User: The target is a nucleotidase from Bacillales: MLNIGVDIDGTIKYTQRAAVQIFNKELKRNVNAEDVRTFHLDEPYGLDKREGRRLWRKLEPQIYSIGLPRENAASVLSRLSDEGHVVYFVTARPGMSHIRDVTESWLKKHDFPFYGDNLYMNAQDKAKVAKKLGIDVFFEDAPDHLDRLLAADILTVVVDAVYNRDYDPNVPRIRDWEEVPQLVTALEKRQK

The starting minibinder is: DDDDDDDSENVKKLYNKLKKLYKKAKSPKIKEALKEGLELYKKHGEKFWLLLYINYYKYVKKKE

Structure prediction before any mutation:
């Protein structure tokens, strides 16, 4: 049995694609999500940092309510949960009730193994949460969170995205959630 | 081009590193885990397994 830490945005959900859809509607723009190379949407939309942050806060509920899960994420995580592993969703999304509600609804809608008490919101320092939960392996896409997890000696796997392709090549990386069951089986034998 | 890919040299270095860690490890459980990483690499041919277990050792050795 492993304790598995999982980020949401970019890790199990194509959040950047969802955000581009919502930003395009709000700003009456036609940015192609496939052309976005950066983690933040400031540059693609010609926004300064303050404007980008303000717009993101305004649109968060819409962004989090739509968008597709990454392929196989829900089925693999559900399989691992059925096998007795504990899945923890650990997200930097703000902890306000309406953001938590839309987050929970999306997880339920897409059949993720959400039980009510395995979602950790407002995780600005994911390493602290990972240590508290005894996380055996953490899946993450965001470079700033990857840095903190690795610095805290958490076994971390990069979930491939265009904005992390230059991230340290000595950190293990997956491109598809189908790669994960074999990894978990191997690590489980070495528990304790 | 692909024929002169430095990834082959990098994979050899990763393999040798994991092998050295296997010989160095004191805990039988950690030692067996590192051996399995080498075996998974041999089975699948993917450097992912070498990277996973090198990082595994890096973080578990502090408990020895």
């Amino acid at each position: 049995m492993l304790n598995i830490g999982v980020d949401i945005d970019g890790t199990i959900k194509y959040t950047q694609r969802a955000a581009v859809q919502i930003f395009n509607k709000e700003l009456k723009r036609n940015v192609n999500a496939e052309d976005v190379r950066t983690f933040h949407l400031d540059e693609p939309y010609g926004l300064d940092k303050r404007e980008g942050r303000r717009l993101w806060r305004k649109l968060e509920p819409q962004i989090y309510s739509i968008g597709l899960p990454r392929e196989n994420a829900a089925s693999v995580l559900s399989r691992l949960s059925d096998e007795g592993h504990v899945v923890y969703f650990v997200t930097a999304r703000p902890g306000m009730s309406h953001i938590r509600d839309v987050t929970e609804s999306w997880l339920k809608k897409h059949d993720f193994p959400f039980y009510g008490d395995n979602l950790y919101m407002n995780a600005q320092d994911k390493a602290k949460v990972a240590k508290k939960l005894g996380i055996d392996v953490f899946f993450e896409d965001a470079p700033d969170h990857l840095d903190r997890l690795l610095a805290a000696d958490i076994l971390t796997v990069v979930v491939d995205a265009v904005y992390n392709r230059d991230y340290d090549p000595n950190v293990p990386r997956i491109r598809d959630w189908e790669e994960v069951p074999q990894l978990v089986t191997a690590l489980e034998k070495r528990q304790k | 081009d692909d024929d002169d890919d430095d990834d082959s040299e990098n994979v050899k270095k990763l393999y040798n590193k994991l092998k050295k860690l296997y010989k160095k490890a004191k805990s039988p459980k950690i030692k067996e885990a590192l051996k399995e990483g080498l075996e998974l690499y041999k089975k699948h041919g993917e450097k992912f397994w070498l990277l996973l277990y090198i990082n595994y050792y890096k973080y578990v050795k502090k408990k020895e």

Reply: Every structure and effect here is computed, with no lab measurement.

User: What do the binder mutations Ala33Glu and His44Phe do in the first round?

Reply: Ala33 rests against target Arg190, and His44 hydrogen-bonds to target Gln182. The pair is predicted to destabilize the complex severely. No reliable binding arrangement emerges, so neither mutation can be singled out. The starting design remains the template.

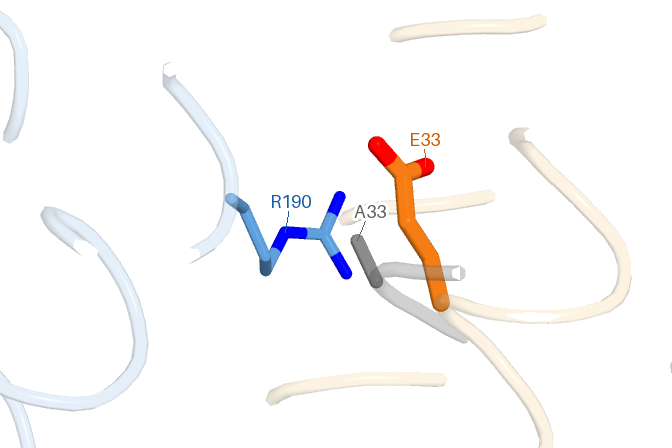
Ala33Glu beside target Arg190, with the old side chain gray, the new one orange and the target blue. The close-ups each come from a single predicted structure, whose polar contacts are dashed; a bond that most other predictions lack is treated as absent in the text.

User: What about Glu36Asn?

Reply: Glu36, on helix 2, forms salt bridges with target Lys189 and Arg190. The mutation comes out ahead in the prediction and joins the template. Asn36 hydrogen-bonds to the backbone of target Ala186, while binder Trp49, Tyr53 and Tyr56 gain contacts with target Ala186, Leu187 and Arg190, respectively. The shorter, neutral side chain may let helix 3 settle closer.

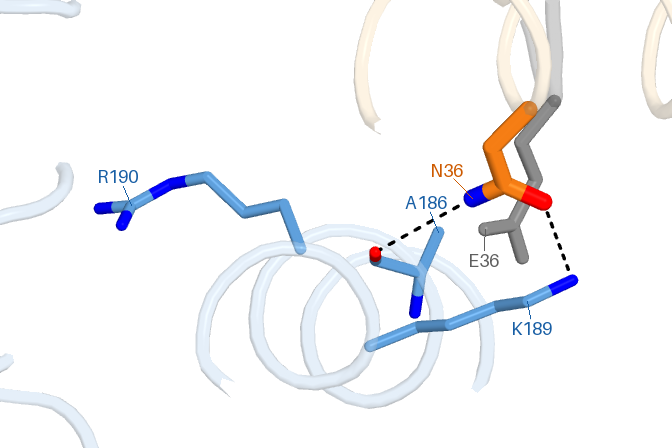
Glu36Asn with target Ala186, Lys189 and Arg190.

User: And Asn55Gln with Tyr56Leu?

Reply: On helix 3, Asn55 hydrogen-bonds to the backbone of target Asn170, while Tyr56 lies against target Arg190 and hydrogen-bonds to it. Together the mutations are expected to hurt badly. The binder cannot be placed with confidence, and either change could be responsible.

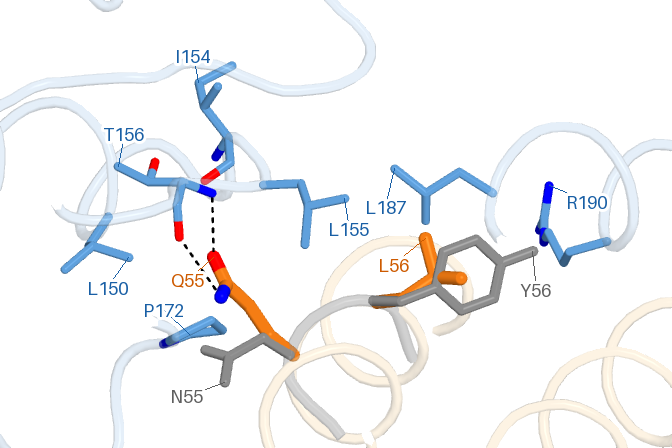
Asn55Gln and Tyr56Leu near target Leu155, Thr156 and Arg190.

User: How does Asn10Phe fare?

Reply: Asn10, on helix 1, has no consistent target contact. The mutation is predicted to impair binding sharply. The modelled complex is uncertain, and contacts do not explain why.

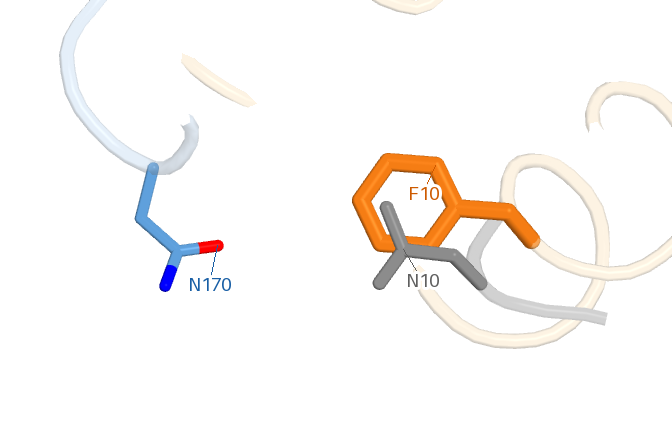
Asn10Phe beside target Asn170.

User: What happens with Ala33Tyr and Phe48Trp?

Reply: Ala33 touches target Arg190, and Phe48, on helix 3, nestles against target Pro172, Arg173 and Leu183. This variant comes out far behind in the prediction, without a dependable placement. Both side chains grow, so crowding at either site is plausible.

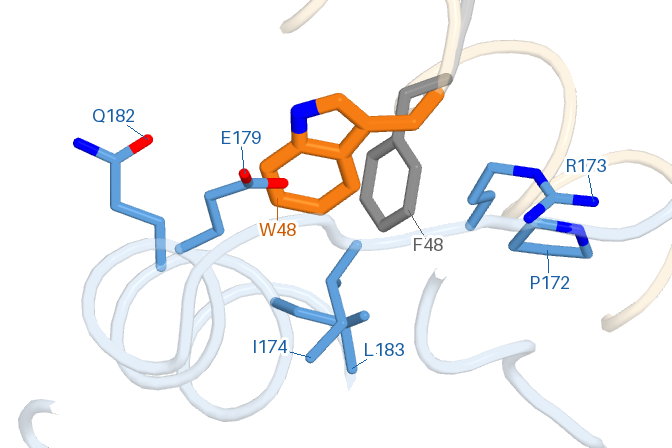
Phe48Trp among target Pro172, Arg173, Ile174 and Leu183.

User: And Glu39Pro with Leu52Ala?

Reply: Glu39 makes no lasting target contact, whereas Leu52 meets target Leu155, Pro172, Leu183 and Leu187. The pair is predicted to be very damaging, leaving the binder's position unresolved. Proline may disrupt helix 2, and alanine may leave the hydrophobic patch uncovered.

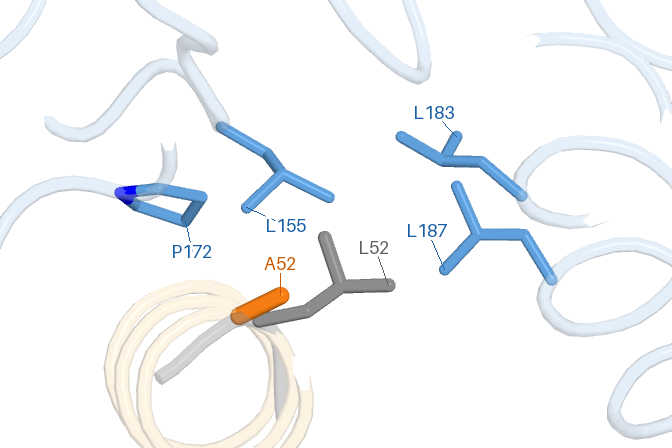
Leu52Ala, overlaid on the earlier design's pose, with target Leu155, Pro172, Leu183 and Leu187.

User: What does Tyr56Leu do alone?

Reply: Tyr56 offers target Arg190 both packing and a hydrogen bond. Replacing it is predicted to destabilize the complex greatly, and no trustworthy arrangement remains. Leucine lacks the ring and hydroxyl that probably suit arginine. This mutation alone could account for the third round's outcome.

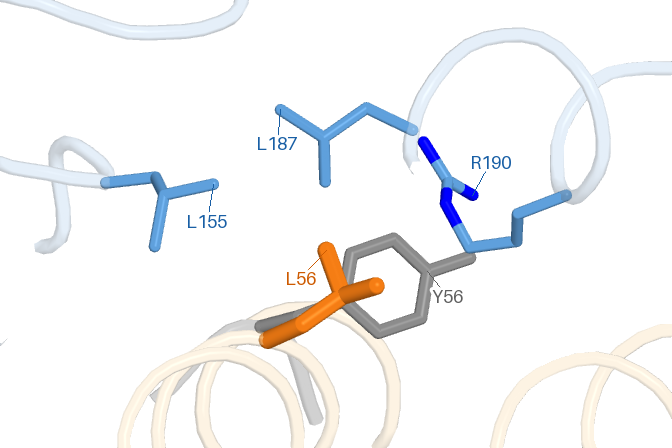
Tyr56Leu with target Leu155, Leu187 and Arg190.

User: How about Asn36Gln with Trp49Tyr?

Reply: Asn36 bonds to the backbone of target Ala186, and Trp49 covers target Gln182, Leu183 and Ala186. The combination is expected to hurt greatly, so the template still carries only Glu36Asn. The modelled interface is unreliable, but glutamine may be too long for the backbone bond, or tyrosine too small to replace tryptophan.

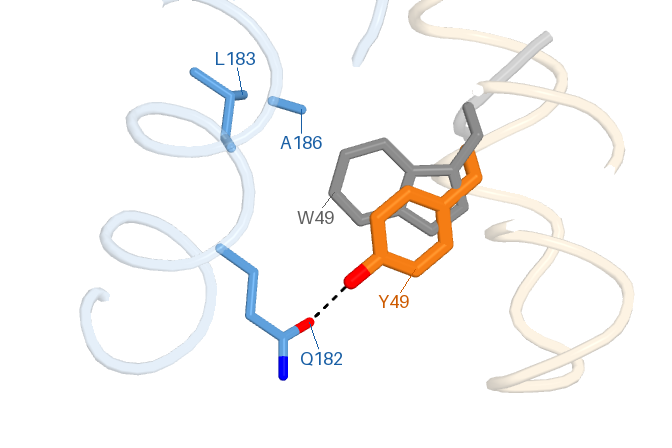
Trp49Tyr with target Gln182, Leu183 and Ala186.

User: What about Asn10Phe with Tyr59Ile?

Reply: Asn10 has no regular partner, and Tyr59, on helix 3, lies against target Asp153, Ile154 and Leu155. The pair is predicted to improve binding, and both enter the template. Phe10 reaches target Pro169 and Asn170, while Ile59 keeps tyrosine's partners. Some contacts disappear, including the bond from binder Asn36 to target Ala186. Since Asn10Phe alone falls far behind, Ile59 makes the difference here, perhaps because its compact shape lets the binder sit differently.

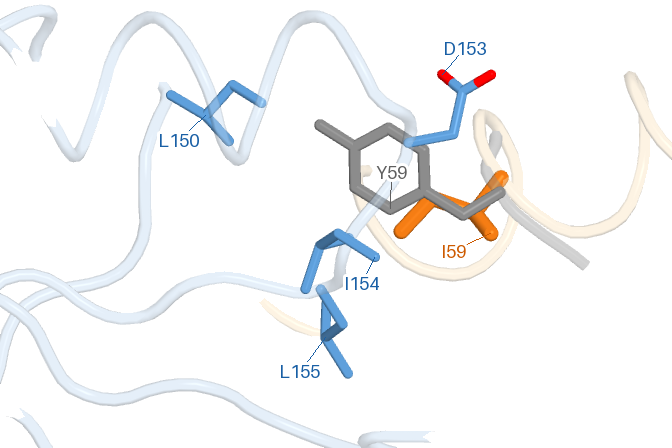
Tyr59Ile with target Asp153, Ile154 and Leu155.

User: And Ala33Ile with Tyr57Ile?

Reply: Ala33 contacts target Arg190, while Tyr57, on helix 3, has no persistent target partner. These are predicted to impair binding severely. Neither isoleucine engages the target steadily, the binder shifts, and its His44 and Tyr56 lose their packing against target Gln182 and Arg190. The branched side chains may disturb how the helices fit together.

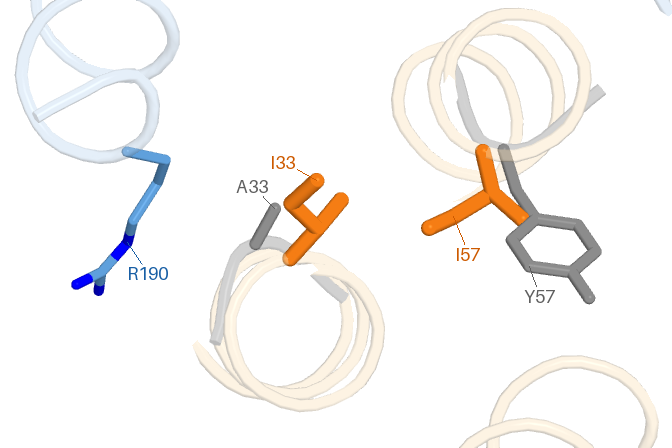
Ala33Ile and Tyr57Ile with target Arg190.

User: What do Phe10Tyr and Ile59Tyr do?

Reply: Phe10 leans on target Pro169 and Asn170, and Ile59 on target Asp153, Ile154 and Leu155. The variant comes out behind in the prediction. Tyr10 hydrogen-bonds to target Asn170 and the backbone of Pro169, but Tyr59 retains only target Leu155. The new bonds apparently do not repay the lost packing.

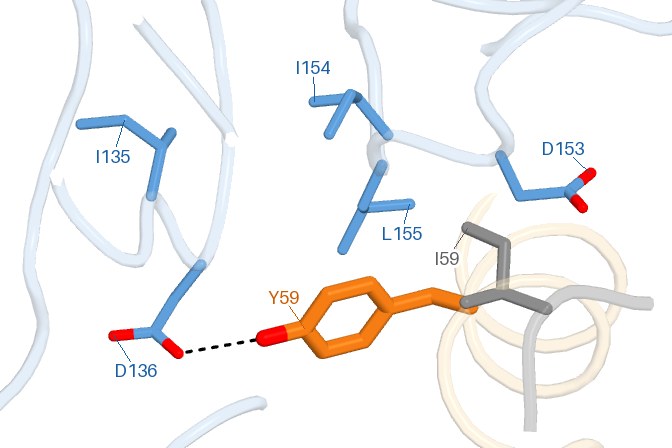
Ile59Tyr near target Asp153, Ile154 and Leu155.

User: How do His44Thr and Asn55Gln fare?

Reply: His44 hydrogen-bonds to target Gln182, while Asn55 bonds to the backbone of target Asn170 and touches target Pro172. The pair is predicted to stabilize the complex and joins the template. Thr44 has no steady partner, and binder Leu52 loses target Leu187. Gln55 now lies against target Leu155 and bonds to the backbone of target Thr156. Its longer reach may explain the gain, though the two effects are not separated.

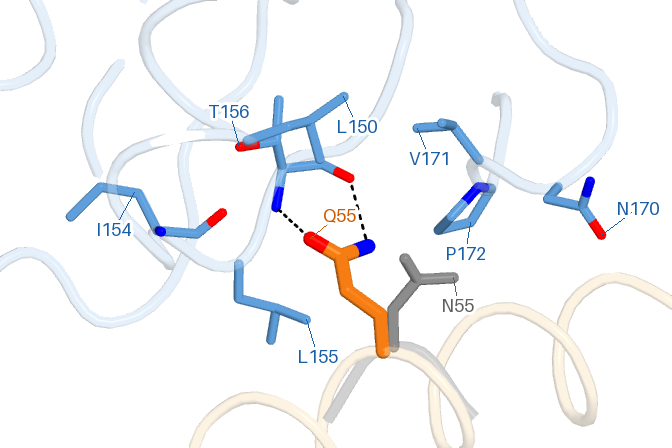
Asn55Gln with target Leu155, Thr156, Asn170 and Pro172.

User: What about Ala33Ile with Tyr53Phe?

Reply: Ala33 touches target Arg190, and Tyr53 here hydrogen-bonds to the backbone of target Ala186. The pair is predicted to be tolerated, with about no change, so the template stays. Ile33 only grazes target Arg190, Phe53 rests on target Ala186 and Arg190, and binder Tyr56 gains target Leu187. New packing may offset the lost bond. This also suggests that the tenth round's setback involves Tyr57Ile or the different surrounding residues.

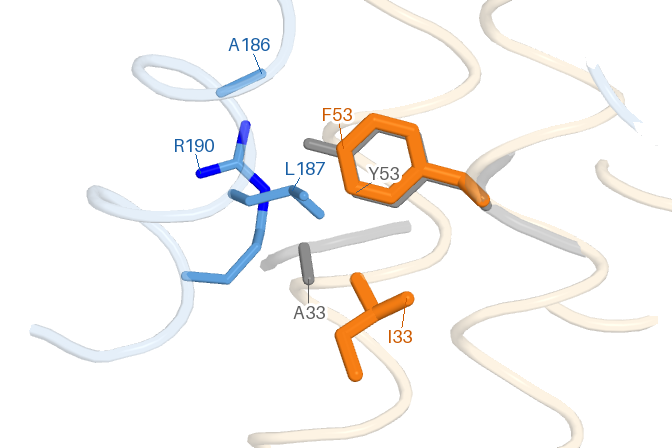
Tyr53Phe and Ala33Ile with target Ala186, Leu187 and Arg190.

User: And Phe48Ile with Ile59Leu?

Reply: Phe48 spans target Pro172, Arg173, Ile174 and Leu183, and Ile59 covers target Asp153, Ile154 and Leu155. The pair is predicted to be highly damaging. Ile48 loses target Arg173 and Ile174, and Leu59 loses target Ile154, although binder Leu52 regains target Leu187. Both replacements are hydrophobic, so shape probably matters.

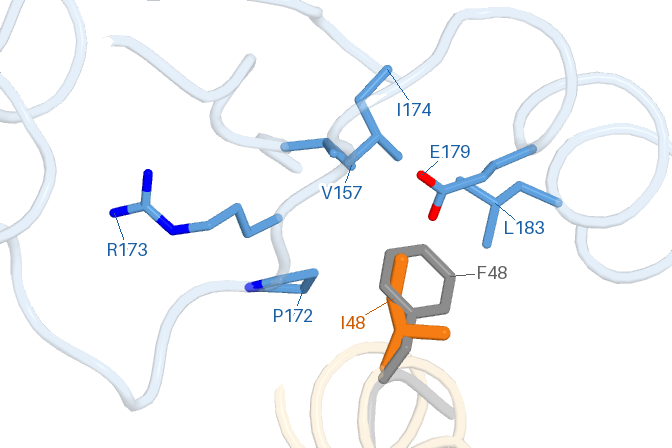
Phe48Ile among target Pro172, Arg173, Ile174 and Leu183.

User: What happens with Phe10Trp and Gln55Val?

Reply: Phe10 meets target Pro169 and Asn170, while Gln55 touches target Leu155 and bonds to the backbone of target Thr156. The mutations are expected to hurt. Trp10 keeps target Pro169 and hydrogen-bonds to target Asn170. Val55 contacts target Leu155 and Pro172, but its side chain cannot hydrogen-bond, and binder Ala33 and Tyr56 lose their packing against target Arg190. Either loss could contribute.

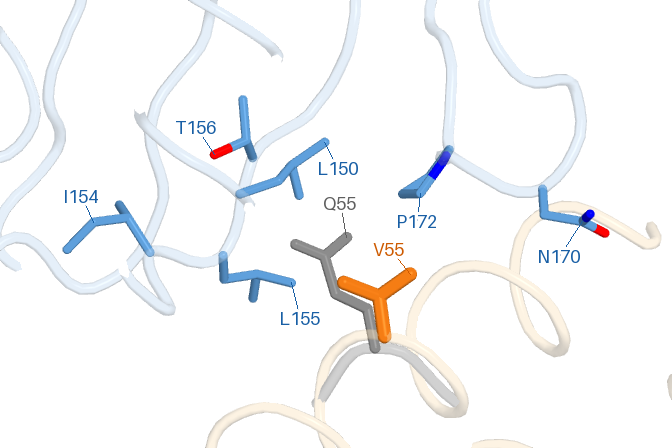
Gln55Val with target Leu155, Thr156 and Pro172.

User: Which design is best overall?

Reply: The template from the twelfth round carries Asn10Phe, Glu36Asn, His44Thr, Asn55Gln and Tyr59Ile. It comes out far ahead of the start in the prediction, with a confidently modelled interface: DDDDDDDSEFVKKLYNKLKKLYKKAKSPKIKEALKNGLELYKKTGEKFWLLLYIQYYKIVKKKE

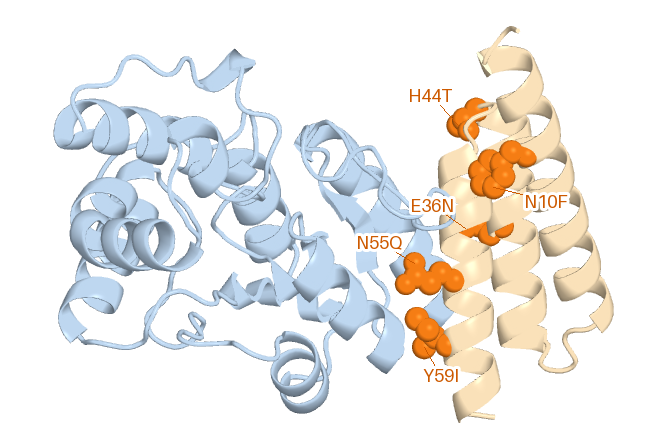
The whole final complex, with the target pale blue, the binder pale orange and side chains that differ from the start as orange spheres.

User: What does this target want from a binder?

Reply: The predictions favor a largely hydrophobic helix 3. Phe48 and Trp49 lay broad rings around target Leu183, Leu51 meets target Asn170 and Pro172, and Leu52 and Ile59 flank target Leu155. Tyr56 against target Arg190 has the clearest individual support. On helix 1, Phe10 against target Pro169 is favored alongside Ile59.

They also favor polar groups that reach the target's backbone, as Gln55 does at Thr156, and neutral asparagine over glutamate at binder position 36. Binder Lys62 keeps a salt bridge with target Asp153, though no round tests it.

The predictions argue against leucine at binder position 56 and Phe10 combined with Tyr59. Less certainly, because the mutations come in pairs, they discourage replacing Phe48, Trp49 or Tyr57, shrinking Leu52, placing glutamate or tyrosine at position 33, and putting proline in helix 2.